# Designing a minibinder for a Streptomyces TIGR04255 family protein

The target is a TIGR04255 family protein from Streptomyces.

Target sequence: MARRAPITCTTRSTMQPRHRANIAIGGPLVGRLEFALDELSIVIRGAFMPHTFSPGWLASGQLISEDDLSTSSVEVISSNLTVFICGAFRVQVMPEVLQISTSDLAEIERARDLVIGILRSLPYAPTSKMGLNRSVHFTPGSEEEWHAIGDHLAPKEPWEEQGILNLPGMLNVTLQGVRPDKYGGFVQVQVQPSAKIPSSVYVAINDHFDLTLVDSQPEQRGPQFQALSPESGELTVDKTSVALEILTNEWNSFNQRAHKAIEFVAGLGGGKRS

Starting binder: GLTMAEVDARLAERFRDHPDLRRAVAKLTDSQRTTILQLAEIMAEFLDDPEVVNQLRILINFMLED

Predicted complex (target, then binder):
Amino acid sequence: MARRAPITCTTRSTMQPRHRANIAIGGPLVGRLEFALDELSIVIRGAFMPHTFSPGWLASGQLISEDDLSTSSVEVISSNLTVFICGAFRVQVMPEVLQISTSDLAEIERARDLVIGILRSLPYAPTSKMGLNRSVHFTPGSEEEWHAIGDHLAPKEPWEEQGILNLPGMLNVTLQGVRPDKYGGFVQVQVQPSAKIPSSVYVAINDHFDLTLVDSQPEQRGPQFQALSPESGELTVDKTSVALEILTNEWNSFNQRAHKAIEFVAGLGGGKRS
Amino acid sequence: GLTMAEVDARLAERFRDHPDLRRAVAKLTDSQRTTILQLAEIMAEFLDDPEVVNQLRILINFMLED
Repeated sequence: MARRAPITCTTRSTMQPRHRANIAIGGPLVGRLEFALDELSIVIRGAFMPHTFSPGWLASGQLISEDDLSTSSVEVISSNLTVFICGAFRVQVMPEVLQISTSDLAEIERARDLVIGILRSLPYAPTSKMGLNRSVHFTPGSEEEWHAIGDHLAPKEPWEEQGILNLPGMLNVTLQGVRPDKYGGFVQVQVQPSAKIPSSVYVAINDHFDLTLVDSQPEQRGPQFQALSPESGELTVDKTSVALEILTNEWNSFNQRAHKAIEFVAGLGGGKRS
Repeated sequence: GLTMAEVDARLAERFRDHPDLRRAVAKLTDSQRTTILQLAEIMAEFLDDPEVVNQLRILINFMLED
């Protein structure tokens, strides 16, 4: 892995309580971090009205608790951008993008449920894409393990042997795979040296869904998931219903894939092949 | 408010150390760039935080995915 100069000369208040990141689910190597820097986010490309989003609106729909409402913090509510924190959640809304994020692993199920509730509250909201994202920082047990992770992911020897690079190191590996389900899109994993924690590894998992693909089983979603195009009068597939279906049926698969990816990367440091 | 020349100059300054974000932002519409500038100014104290930069990268790339 390439060395990074730590960003330790810069200290600041965090916008979110990153220092409250929980120990990542299920991985003993991830669970050994003193401060697990972990984030989950759900991103939806669609059509939204940012000024209609507020902590009060979420609470009126019973999507957040009274405690979440009473401790909420609004940065901006406007026609082009809405940003607020309520409980463990950061809510960002633009006309074309909704993003919900949390750094509290105890709240990931509530983050999914919050997005489901928001989408159900938005009749005929056209959506086109959705991303389920998980990122972690973890510290290998030694400098040797840290280098071993980079060497397994990006073998450096050929570049040095050819005299192209002196003391080469891996800065980034990004791998993309075909989705293992019926939905369009991809699965992507990114691994980097951590820019935040010395001698540490950053792993990001992105389950990307292209909602524009027609589902082969539209009858299963029922008539309420079909909409008329105002311009043509033709029925179209309700892509928001596909997003809701994914959040319901693929959520556990996403979390298991993210966990497996983190364990796999961490295991590369131990040199185990069995 | 601001002209697009002023918006783009401020975006270039805010993302000075992040050439991938500068390239991505240049592909956005005028309205989108103005909105991203507003968000970046809200987050200005945290733009050297890798998690904040990663959140911005995800958001901007999602805005571009059409």

All structures and binding effects here are computed rather than measured, so treat them as plausible guesses.

## 1. What does swapping binder Ile36 to Val do?

Predicted binding stays about the same, and the starting design remains the baseline. In helix 3, Ile36 rests against target Met94, while the shorter Val finds no consistent partner. That hydrophobic contact seems to contribute little.

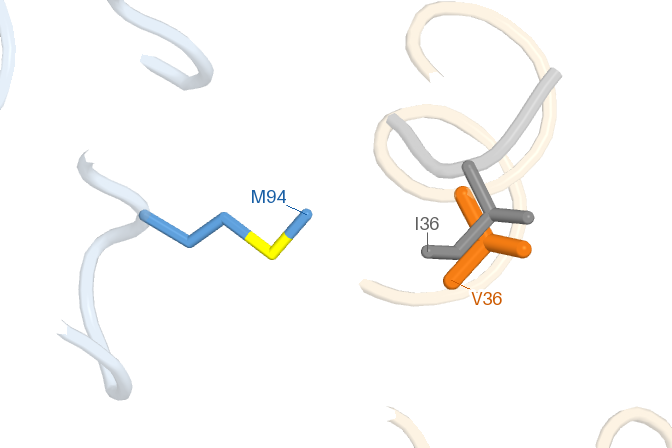
Ile36 to Val beside target Met94, with the old side chain gray, the new one orange and the target's residues blue. Only one of the repeated predictions is pictured each time, with dashes for its possible hydrogen bonds; the discussion ignores those that don't recur across predictions.

## 2. How does binder Leu39 to Tyr fare?

This variant is expected to be a much weaker binder. Leu39, in helix 3, lies against target Met94. With Tyr, the binder cannot be placed reliably on the target, perhaps because the bulky ring does not fit the space Leu occupies.

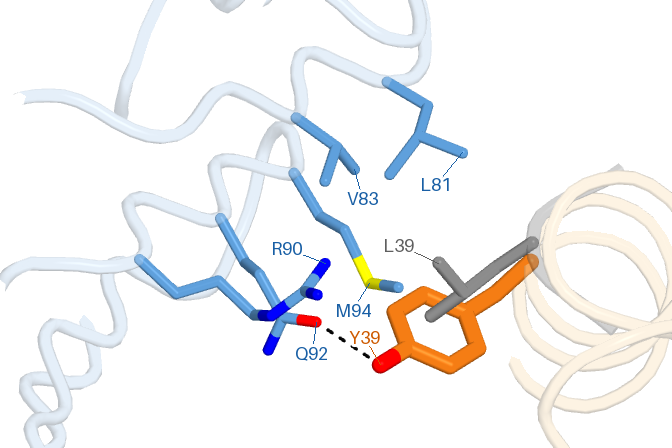
Leu39 to Tyr, with target Leu81, Val83, Gln92 and Met94.

## 3. What if binder Gln32 to Tyr accompanies Asn54 to Glu?

A weaker binder is expected. In the baseline, Gln32 in helix 3 hydrogen-bonds to target Glu96, and Asn54 in helix 4 to target Tyr202. The variant has no trustworthy modelled placement. Either bond may be disrupted, but the two swaps cannot be judged separately.

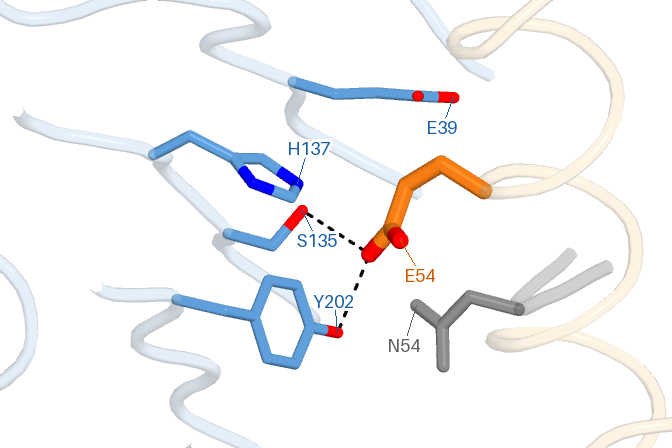
Asn54 to Glu, with target Glu39, Ser135, His137 and Tyr202.

## 4. What follows from binder Phe62 to Gly?

The prediction is a far weaker binder. From helix 4, Phe62 nestles among target Val43, Ile44, Arg45, Lys129, Met130, Gly131 and His208, with a backbone hydrogen bond to Arg45. The Gly variant has no dependable docking position. Gly probably leaves this pocket empty and may also loosen the helix.

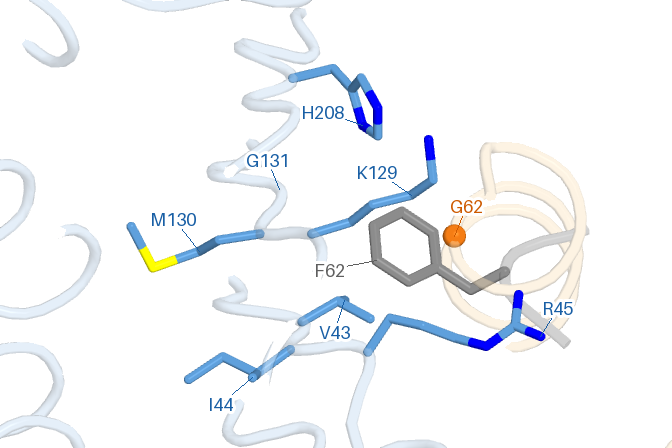
Phe62 to Gly, with target Val43, Arg45, Lys129, Met130 and His208.

## 5. How does binder Asn54 to Phe compare?

This variant is expected to be a stronger binder and becomes the baseline. Position 54 trades its hydrogen bond to target Tyr202 for packing against target Gln190, while binder Gln55 loses contact with target Glu39. Covering the target's strand surface with a ring may be worth more than a hydrogen bond that competes with water.

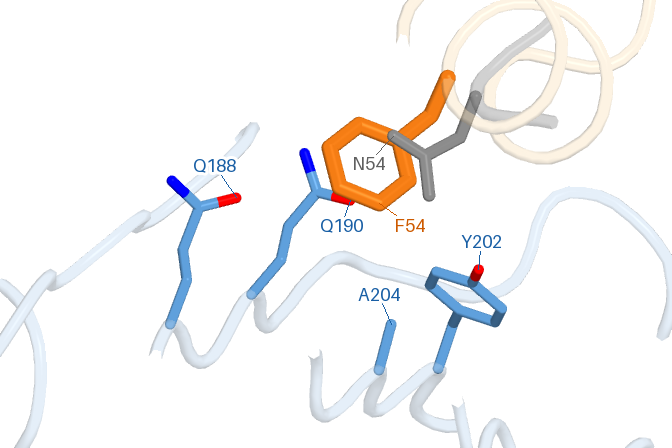
Asn54 to Phe, with the old binder overlaid on the new pose, near target Gln188, Gln190, Tyr202 and Ala204.

## 6. What does binder Phe62 to Asp do?

Expect a much weaker binder. Phe62 occupies the pocket around target Val43, Val97 and Met130, whereas the Asp variant yields no reliable complex. Burying a short, charged side chain among these nonpolar groups is probably costly, even with target Arg45 and Lys129 nearby.

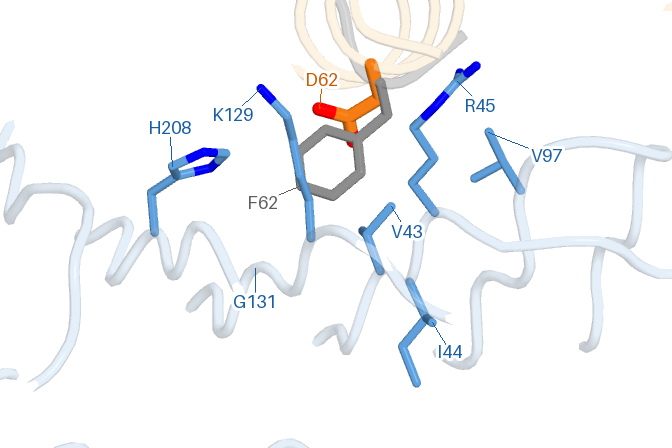
Phe62 to Asp, with the variant overlaid on the earlier pose, near target Val43, Arg45, Val97, Lys129 and His208.

## 7. What happens with binder Glu65 to Gln?

The swap is expected to give a weaker binder. Glu65, in the binder's tail, forms a salt bridge with target Lys129 and a backbone hydrogen bond with target Arg45. Gln only grazes Arg45. Since Gln is similar in size but neutral, the lost charge is the likely cause.

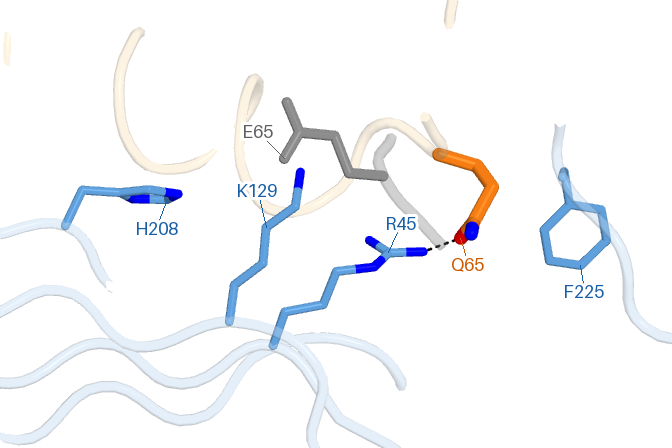
Glu65 to Gln, with target Arg45, Lys129, His208 and Phe225.

## 8. How do binder Thr35 to Asp and Phe54 to Asn fare together?

The pair is expected to make a far weaker binder. In helix 3, Thr35 touches target Leu81 and Met94, but Asp keeps only Met94. Position 54 exchanges packing against target Gln190 for a hydrogen bond to target His137.

The whole binder also shifts. It gains some contacts but loses others, including the hydrogen bond from Gln32 to target Glu96 and the salt bridge from Asp49 to target Lys196. A charge beside a hydrophobic patch and the removal of Phe54 could both contribute.

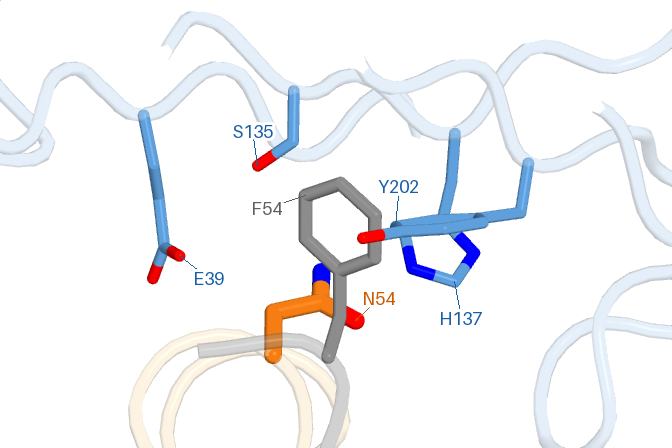
Phe54 to Asn, with the old binder overlaid on the new pose, near target Glu39, Ser135, His137 and Tyr202.

## 9. What comes of binder Asp66 to Phe?

A much weaker binder is predicted. Asp66, the last residue, forms a salt bridge with target Arg45, while Phe merely brushes target Lys129. The ring apparently finds no packing to repay the lost charge pair.

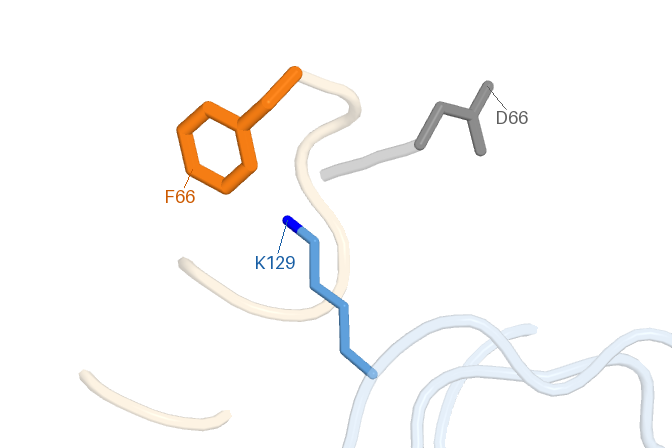
Asp66 to Phe, with the old binder overlaid on the new pose, near target Lys129.

## 10. What if binder Gln55 to Asn accompanies Phe62 to Met?

The result is expected to be a stronger binder, and both swaps enter the baseline. In helix 4, Gln55 hardly reaches target Tyr202, whereas Asn hydrogen-bonds to target Glu39 and Ser41. Met62 keeps most of the pocket contacts and the backbone bond to target Arg45. Binder Ile36 also gains contact with target Met94, and binder Glu65 a salt bridge with Arg45. This variant alone cannot divide the credit between the swaps.

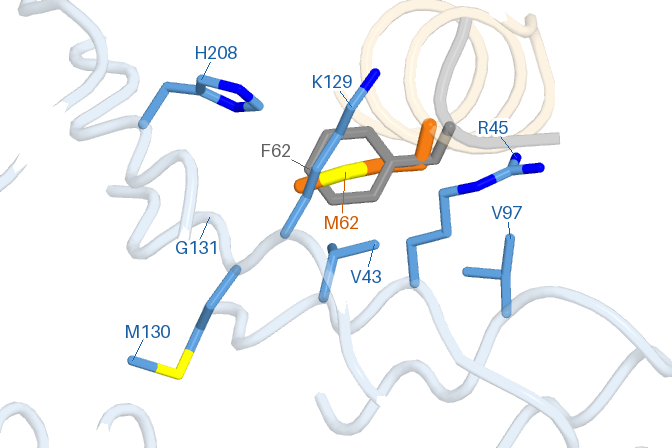
Phe62 to Met, with target Val43, Arg45, Val97, Met130 and His208.

## 11. How does binder Glu65 to Phe fare?

This one is expected to be a far weaker binder. The salt bridge to target Arg45 gives way to glancing contact with Arg45 and Lys129. Binder Met62 also loses target Val97, and binder Glu51 approaches the like-charged target Glu39. As with Gln, the result suggests that this basic patch prefers an acidic partner.

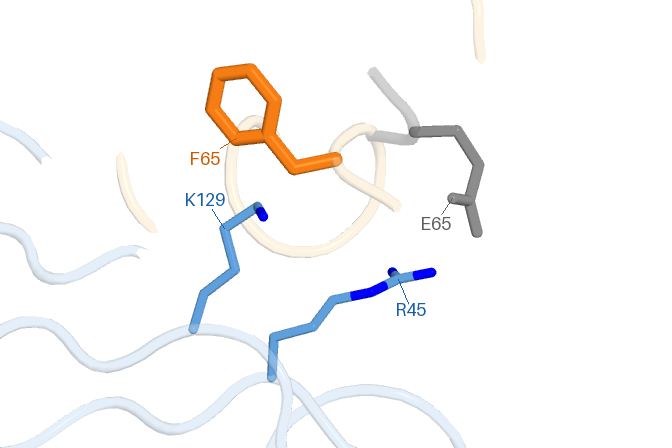
Glu65 to Phe, with target Arg45 and Lys129.

## 12. What does binder Met62 to Phe do?

Restoring Phe is expected to make a weaker binder, so Met stays. The ring adds packing against target Ile44 and Arg45, but contacts rearrange elsewhere: among the changes, binder Ile36 loses target Met94, and binder Pro50 loses target His137 and Tyr202. With Asn55 held fixed, this variant isolates a preference for Met, whose flexibility may let the rest of the binder settle better.

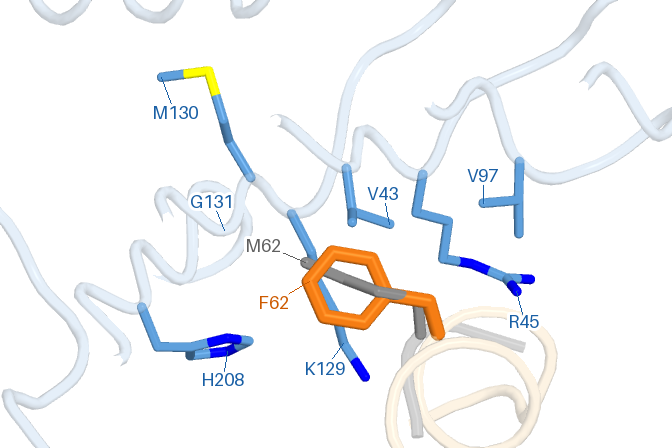
Met62 to Phe, with target Val43, Arg45, Val97, Met130 and His208.

## 13. What happens with binder Phe46 to Tyr?

A stronger binder is expected, and Tyr46 joins the baseline. The swap adds a hydroxyl in helix 3, but neither residue holds a consistent target contact in this comparison. The contacts do not explain the gain.

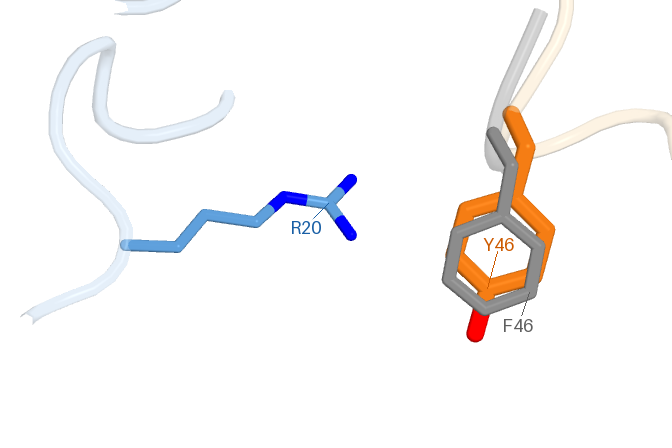
Phe46 to Tyr, with target Arg20.

## 14. How does binder Leu39 to Phe compare?

The variant is expected to be a much weaker binder. Leu39 touches target Gln92 and Met94, and Phe adds target Leu81 and Val83. Some other contacts form, but binder Thr35, Phe54 and Leu59 lose target Leu81, Asn206 and Met94, respectively. Together with the Tyr variant, this suggests that a ring here disturbs the surrounding fit, even when it touches more of the target.

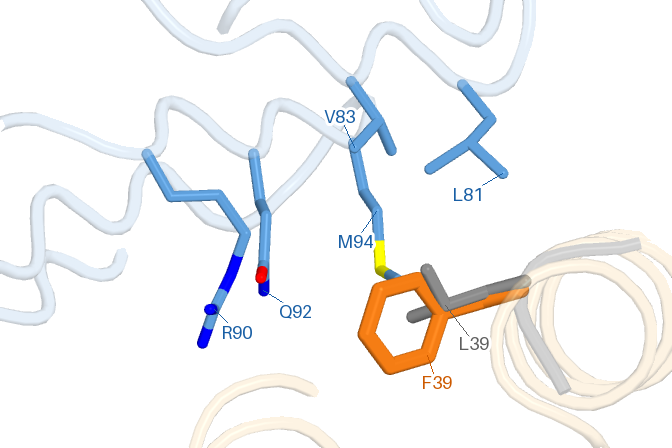
Leu39 to Phe, with target Leu81, Val83, Gln92 and Met94.

## 15. What follows from binder Ile42 to Leu?

The prediction is a weaker binder. Ile42, in helix 3, sits against target Glu75, while Leu only skims target Glu75, Val76, Leu81 and Val83. The side chains are the same size, so branching close to the backbone probably suits this surface better.

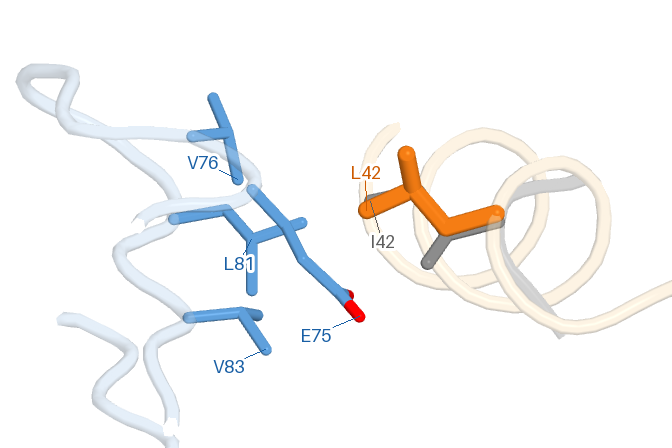
Ile42 to Leu, with target Glu75, Val76, Leu81 and Val83.

## 16. What comes of binder Pro50 to Gln?

This variant is expected to be a much stronger binder and becomes the baseline. Near the start of helix 4, Pro50 contacts target His137, Lys196 and Tyr202. Gln hydrogen-bonds to target Gln192 and to the backbone of Pro193 and Ala195, and lies against Ser194, Ala195 and Tyr202.

Its amide can both donate and accept hydrogen bonds, which Pro's side chain cannot. Those bonds, with added packing along helix 3, apparently outweigh losses that include the salt bridge from binder Asp49 to target Lys196.

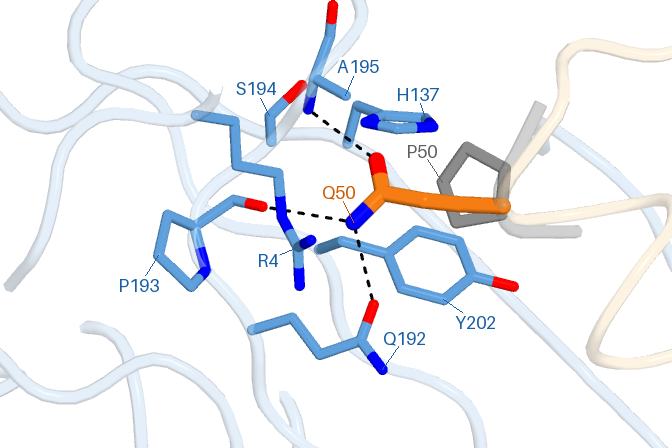
Pro50 to Gln, with target Gln192, Pro193, Ser194, Ala195 and Tyr202.

## What does this target want from a binder?

The best design carries Phe46 to Tyr, Pro50 to Gln, Asn54 to Phe, Gln55 to Asn and Phe62 to Met. It is expected to be a much stronger binder than the start.

Final binder: GLTMAEVDARLAERFRDHPDLRRAVAKLTDSQRTTILQLAEIMAEYLDDQEVVFNLRILINMMLED

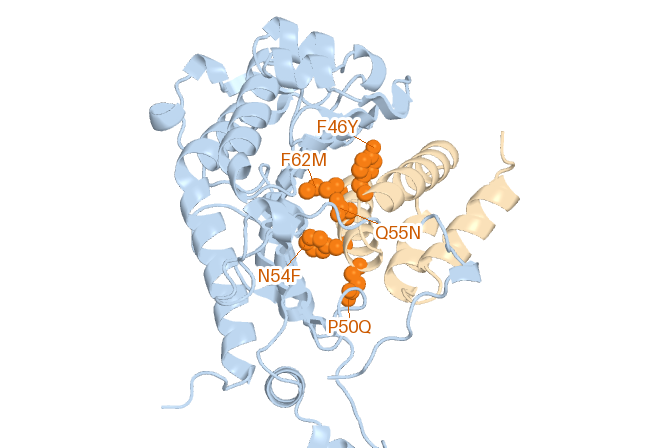
The final complex, with the target pale blue, the binder pale orange and the side chains that differ from the start as orange spheres.

Along binder helix 4, the predictions favor a mix of polar and hydrophobic side chains. Gln50 supplies an amide for the target stretch from Gln192 to Ala195, and Phe54 a ring that, in the final model, covers target Asn133, Ser135, Ala204 and Asn206. Position 62 needs a sizeable hydrophobic side chain for the pocket by target Val43 and Met130, with Met preferred to Phe. Asn55 hydrogen-bonds to target Glu39 and Gln99, though its separate benefit is uncertain.

Along binder helix 3, they favor compact side chains: Thr35 and Leu39 against target Leu81 and Met94, and Ile42 against target Glu75 and Val83. Tyr is preferred at position 46, and in the final model it hydrogen-bonds to target Glu75.

The predictions argue against rings at binder position 39, Leu at 42, and Gly or Asp at 62. They also favor keeping binder Glu65 and Asp66 acidic, probably to complement target Arg45 and Lys129, although neither tail residue holds a steady contact in the final model.